# Fitting a minibinder to a Moraxella DUF6881 protein

How do you grip a surface that is both greasy and acidic? This site on a DUF6881 domain-containing protein from Moraxella set aromatic rings among carboxylates, so a binder had to cover the rings without stranding the charges. We followed an 89-residue minibinder through that problem. Every structure and binding effect here was computed, not measured.

The target: MRYIKTEWLHDDDDEFPSLYYSSFDDKGDEVQRIEVFTSGKILYADHTNQEGIDETWLYNTTIDDVLGCDDDNDEFINTEISQSEFDKLWQNPNNPKFKP

The starting binder: GIAYVVKADKRGKVYGIRVFLDNGTVVSETFKVDKDSVTLTATVNGVTVTITAERNDDKEVLEITVTVNGVEETFEMDMKKPTLIVRVN

In silico complex, binder last:
Amino acid sequence: MRYIKTEWLHDDDDEFPSLYYSSFDDKGDEVQRIEVFTSGKILYADHTNQEGIDETWLYNTTIDDVLGCDDDNDEFINTEISQSEFDKLWQNPNNPKFKP
Amino acid sequence: GIAYVVKADKRGKVYGIRVFLDNGTVVSETFKVDKDSVTLTATVNGVTVTITAERNDDKEVLEITVTVNGVEETFEMDMKKPTLIVRVN
């Protein structure tokens, strides 16, 4: 498992996350996702069903997609983080996907 | 009514679309548009949904056509702002 924090530098507050946190399995496939918005909204996704209109989901994004991302109009800053750092965010009482 | 939600993971240029049908059925697909267009078809609970996404780089939009049981709707989504929610009565 590898864990990537992605900062997305944009000036749009309400429609896009400013932070992604993702976990990837040994094949490089995303298995958990946290999206943090400037408004303070936090969305979570994993392989369990999530079908709400204002929810996020797993997009079949790979770790190579994330680490190789380049967009002429957007700036992304990737940092590899520890499992402990990711779990502090994932293991949150407000995360409907976390079942302690 | 029918609701259409299109979002993207900009990190991978991966798009997701969900179509929320009147009967409570949700059709969900993900795709990359690394060619000029992509077409996806799914059948869920006897409802066939066809989704075509066509890239228009000159306008910087994704042109999305969704067909549900022969009824067609077309949207333009700004590729710089890859979140679109459309509700049809």
């Amino acid at each position: 498992m590898r864990y990537i924090k992605t900062e997305w530098l944009h000036d749009d507050d309400d429609e896009f996350p400013s932070l992604y946190y993702s976990s990837f399995d040994d094949k490089g496939d995303e298995v958990q996702r946290i999206e943090v918005f400037t408004s303070g909204k936090i969305l979570y996704a994993d392989h369990t069903n999530q079908e709400g209109i204002d929810e996020t989901w797993l997009y079949n994004t790979t770790i190579d997609d994330v680490l190789g991302c380049d967009d002429d109009n957007d700036e992304f800053i990737n940092t590899e983080i520890s499992q402990s750092e990711f779990d502090k965010l994932w293991q949150n009482p407000n995360n409907p996907k976390f079942k302690p | 009514g029918i609701a259409y939600v299109v979002k993207a993971d900009k990190r991978g240029k991966v798009y997701g679309i969900r179509v929320f049908l009147d009967n409570g059925t949700v059709v969900s697909e993900t795709f990359k548009v690394d060619k000029d267009s992509v077409t996806l078809t799914a059948t869920v609970n006897g409802v066939t949904v066809t989704i075509t996404a066509e890239r228009n780089d000159d306008k910087e939009v994704l042109e999305i056509t969704v067909t549900v049981n022969g009824v067609e709707e077309t949207f333009e989504m700004d590729m710089k702002k890859p979140t679109l929610i459309v509700r049809v009565n």

Each mutant was compared with the template, the best design up to that point. Changed residues always belonged to the binder, and the residues they touched to the target.

## 1. K7S, V14T, K80R, T83A

On the binder's first strand, K7 lay against target W57 and Y59 and hydrogen-bonded to the E55 backbone. V14 touched Y59, K80 grazed F16, and T83 had no steady partner. With these changes, the binder was predicted to bind far less tightly. No reliable pose emerged; perhaps serine was too short to cover the rings.

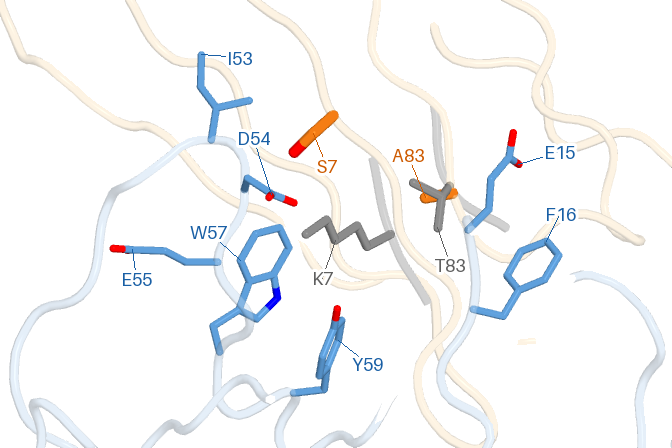
K7S and T83A on the template's pose near target F16, W57 and Y59, with old side chains gray, new ones orange and target residues blue. Only one of the repeated predictions is pictured each time, with dashes for its possible hydrogen bonds; only those that persist from model to model count as bonds in the text.

## 2. A8E, K10R, R18L, I85P

A8 brushed target Y59, and loop residue K10 touched W8 and paired with D71 and D74. R18 met W57 and the Q50 backbone, while I85 touched I53. This mutant was expected to bind far less avidly than the template. Its placement was uncertain, though proline may have disrupted the binder's eighth strand.

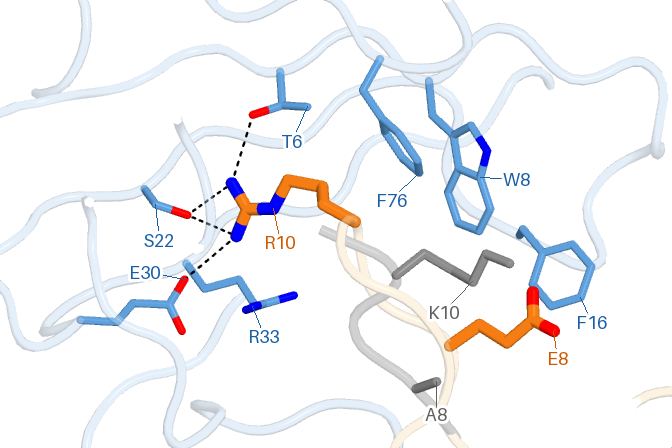
K10R and A8E beside target W8, F16 and E30.

## 3. K7H, A8S, R18F, K81F

K7 and R18 shared target W57, each also bonding to the target backbone. A8 skimmed Y59, and K81 rested on F16. These changes made for a worse predicted binder. H7 and F18 kept aromatic contact, F18 adding E51 and G52, but both backbone bonds vanished and F81 only grazed F16. Extra rings apparently did not repay the losses.

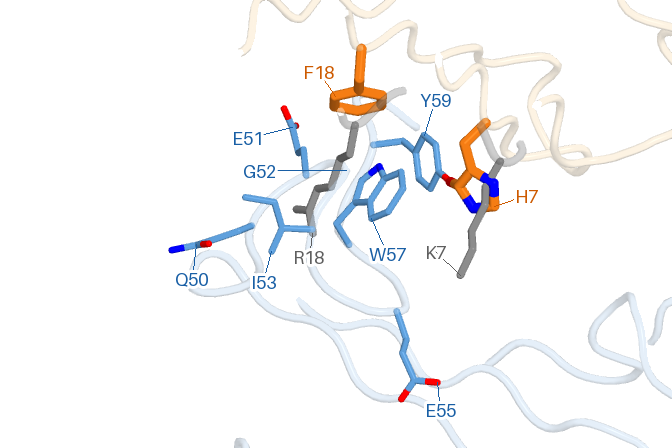
K7H and R18F with target E51, G52, W57 and Y59.

## 4. G12T, V14I

Loop residue G12 scarcely reached target D65, and V14, on the second strand, sat against Y59. With G12T and V14I, the binder appeared to bind more tightly in the model, and this became the template. T12 settled against helical D65 and V66, while I14 kept Y59. Threonine plausibly filled space that glycine left empty, although neither change was tested alone.

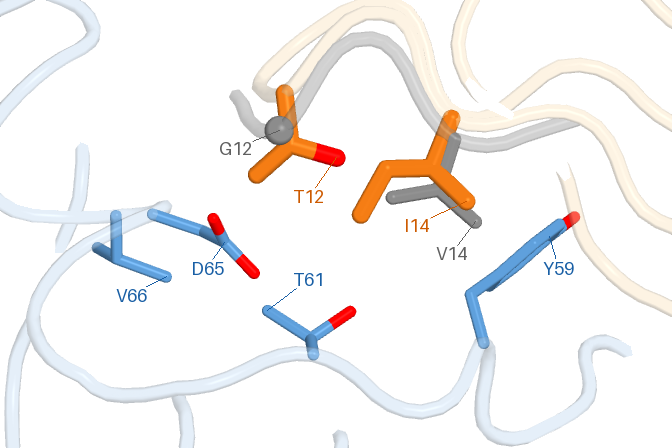
V14I and G12T near target Y59, D65 and V66.

## 5. K7R, D9F, K10E, T12D

In the new template, K7 and D9 touched target Y59, D9 paired with R33, K10 lay on W8 and F16, and T12 met D65 and V66. The mutant was predicted to bind much less avidly. It had no dependable pose. Removing a salt bridge and bringing new carboxylates toward an acidic surface were both plausible costs.

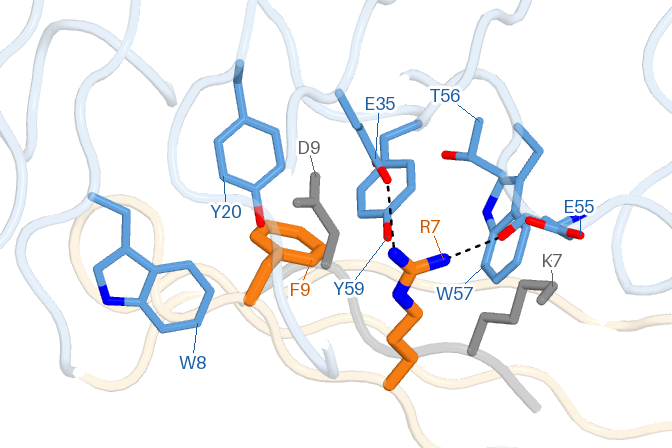
K7R and D9F among target Y20, W57 and Y59.

## 6. K7R, R11L, T12V, R18K

Loop residue R11 hydrogen-bonded to target T6 and S22, paired with E30, and lay against Y20, V66 and F76. K7 and R18 touched W57, and T12 the helix. These changes made for a far worse predicted binder. The model could not place it convincingly; leucine's inability to supply arginine's polar bonds was one suspect.

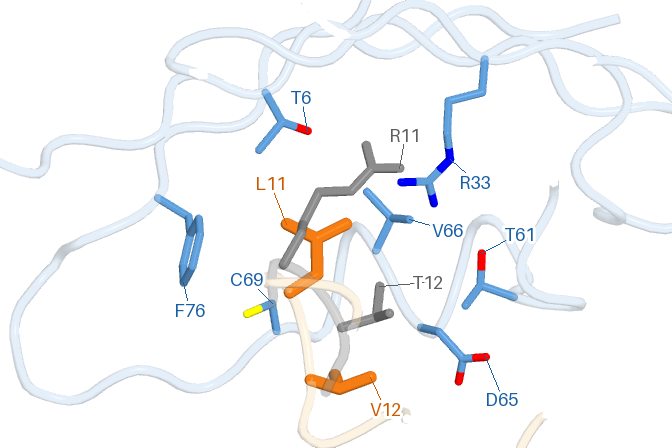
R11L and T12V near target T6, V66 and F76.

## 7. D9E, T12I, K35D, E73H

D9 paired with target R33 and T12 touched D65 and V66, whereas K35 and E73 had no lasting partners. With these changes, the binder was expected to bind far less tightly. No trustworthy pose was found, so crowding by the larger side chains at 9 and 12 remained a guess.

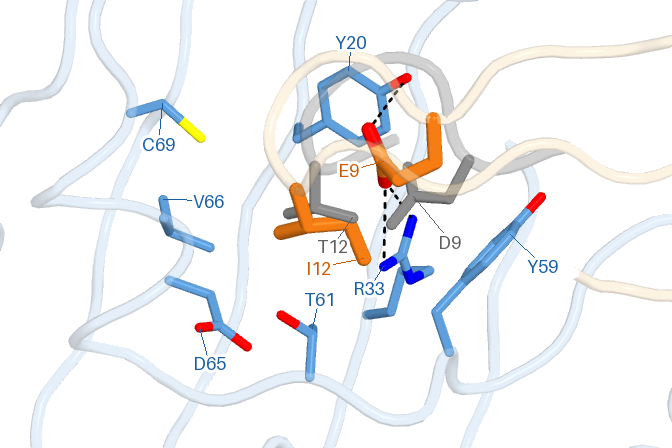
D9E and T12I beside target R33, D65 and V66.

## 8. K7M, A8I, I14N, G16W

K7 covered target W57 and Y59, I14 touched Y59, and A8 and G16 only skirted this patch. The mutant was predicted to bind far less avidly than the template. Its pose was unresolved. Tryptophan may not have fitted, or asparagine may have been too polar for the ring.

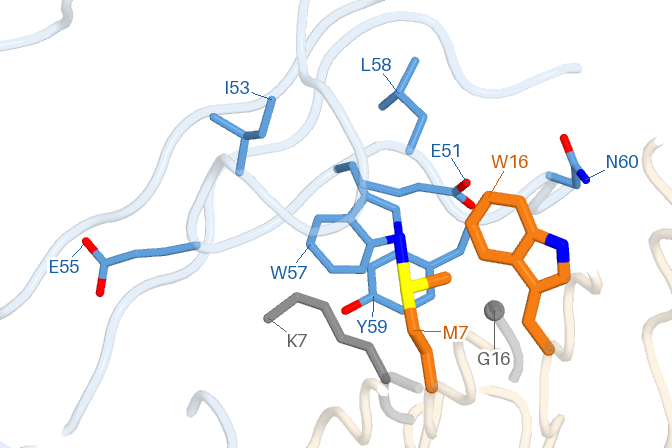
K7M and G16W near target E55, W57 and Y59.

## 9. R11F, K81R

R11 made both polar and nonpolar contacts in its target pocket, and K81 now paired with target E15. These changes made for a much worse computed binder. R81 kept its salt bridge. F11 still touched T6, Y20, V66 and F76, but lost the hydrogen bonds and the E30 pairing, suggesting that filling this pocket was not enough.

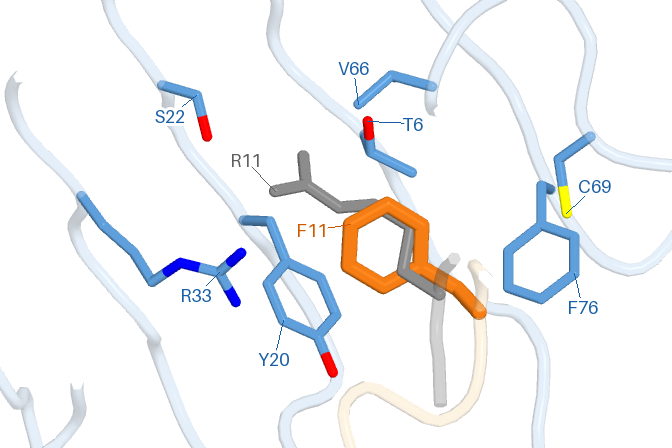
R11F among target T6, Y20, S22, V66 and F76.

## 10. K7L, D9N

K7 bonded to the backbone of target I53 and E55, and D9 paired with R33. With K7L and D9N, the binder was modelled as binding far less tightly. L7 still covered W57 and Y59, and N9 still touched Y59, but those polar links were gone. Either lost charge could have been responsible.

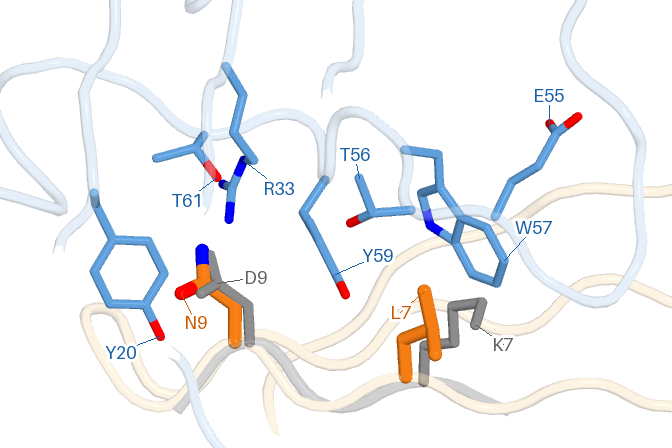
K7L and D9N with target R33, E55, W57 and Y59.

## 11. R18V, V33M, N56D, I85T

R18, on the second strand, leaned on target W57, and I85 on I53; V33 and N56 made no steady contact. This mutant was expected to bind more avidly, and it became the template. V18 met E51 and G52, and T85 let go of the target. Elsewhere, binder V5 shifted to G52, K7 gained T56 and I14 gained D65. A compact valine may have allowed closer seating, but the credit could not be divided.

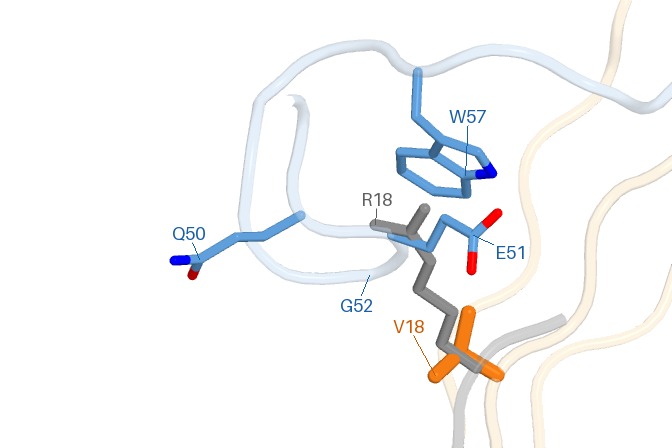
R18V beside target E51, G52 and W57.

## 12. K7I, V18T, F20W, K32M

K7 lay along target T56, W57 and Y59, V18 and F20 covered the loop around G52, and K32 paired with D65. These changes made for a far worse predicted binder. Without a credible pose the cause stayed open, though two positive charges had been removed opposite an acidic surface.

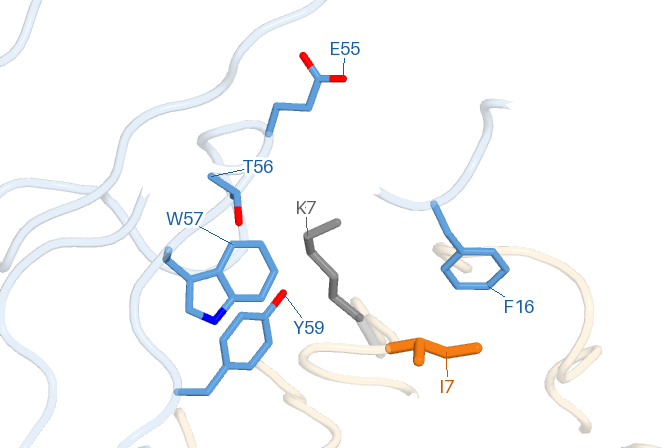
K7I on the template's pose near target T56, W57 and Y59.

## 13. Y15M, F20Q

On the second strand, Y15 brushed target Y59, and F20 rested on G52 and I53. With Y15M and F20Q, the binder was predicted to bind less tightly. M15 stayed marginal, while Q20 found no steady partner. The likely cost was losing a nonpolar cover for I53.

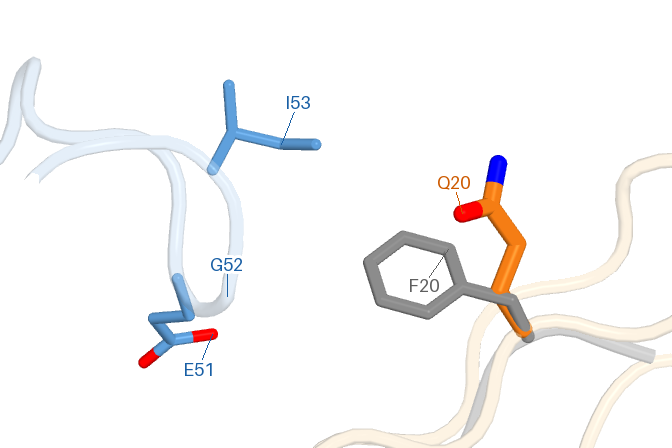
F20Q near target E51, G52 and I53.

## 14. R11Q, K32R

R11 reached target S22 and E30 in its pocket, while K32, on the third strand, paired with D65. The mutant was expected to bind less avidly than the template. R32 preserved its pairing. Q11 kept T6, Y20 and F76 but gave up S22, E30, V66 and C69, so a shorter, neutral side chain seemed only a partial substitute.

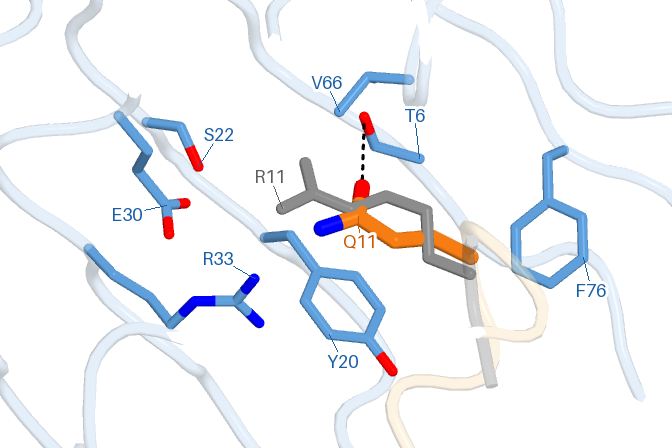
R11Q with target T6, Y20, S22 and E30.

## 15. R11V, G16I

R11 spanned the pocket from target E30 to C69, and G16 hardly reached W57 and Y59. These changes made for a far worse predicted binder. I16 gained contact with both rings, but V18 left E51 and G52. V11 touched T6, Y20 and F76 without polar bonds, probably a loss that the added packing could not offset.

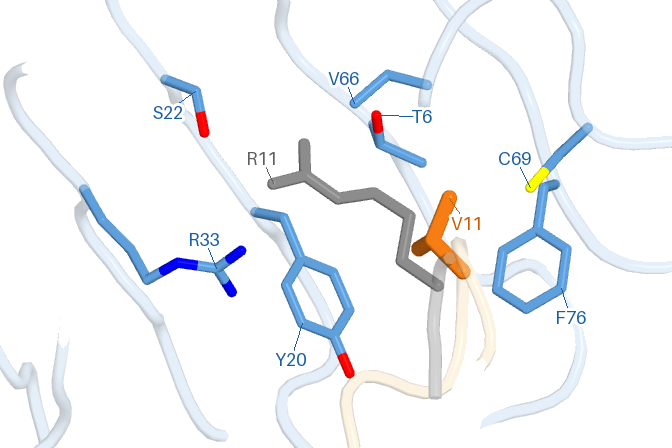
R11V among target T6, Y20, V66 and F76.

## 16. V5S, K7H, K10N, R11D

V5 touched target G52, K7 and K10 lay on aromatic rings, and R11 paired with E30. With these changes, the binder was predicted to bind far less tightly. No secure pose remained. Stripping positive charge and offering aspartate to E30 plausibly created repulsion.

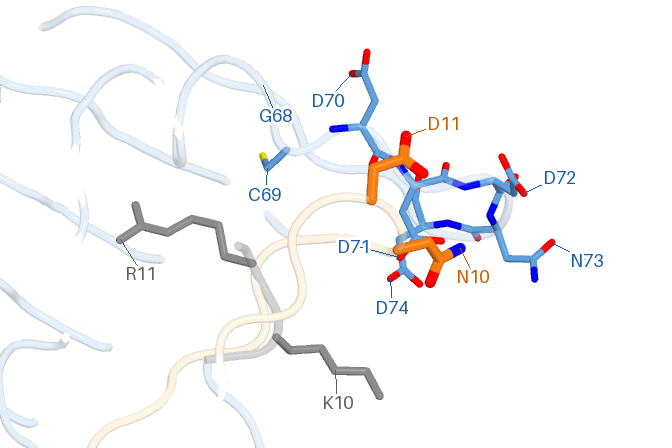
R11D and K10N on the template's pose near target C69, D71 and D74.

## What this target asked for

The best design was mutant 11, carrying G12T, V14I, R18V, V33M, N56D and I85T. It was predicted to bind far better than the start, with a confidently modelled interface.

Its sequence: GIAYVVKADKRTKIYGIVVFLDNGTVVSETFKMDKDSVTLTATVNGVTVTITAERDDDKEVLEITVTVNGVEETFEMDMKKPTLTVRVN

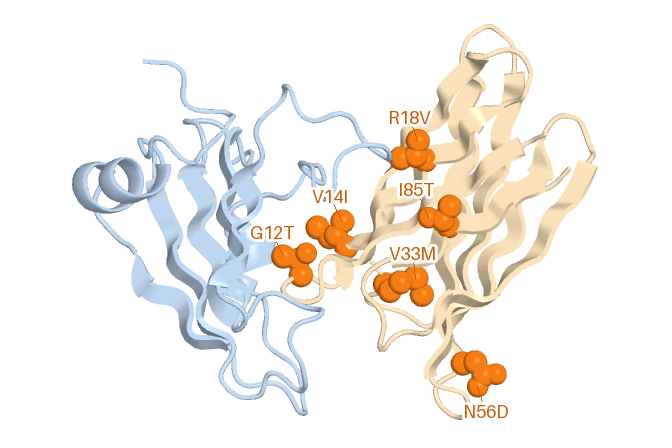
The final complex, with the target pale blue, the binder pale orange and side chains that differ from the start as orange spheres.

The predictions favored side chains that answered both halves of the site's chemistry. Binder R11 packed among target Y20, V66 and F76 while bonding to T6, S22 and E30. Binder K7 lay across target W57 and Y59, and K10 across W8 and F16. Every mutant replacing one of these fell behind, though always alongside other changes. Salt bridges joined binder D9, K32 and K81 to target R33, D65 and E15, respectively.

Around these, the predictions favored modest packing residues: binder T12 and I14 against the target helix, and V18 with aromatic F20 over the target's G52 loop. They disfavored trading the charged anchors for neutral side chains, making position 20 polar, and adding acids to the binder loop at positions 10 to 12.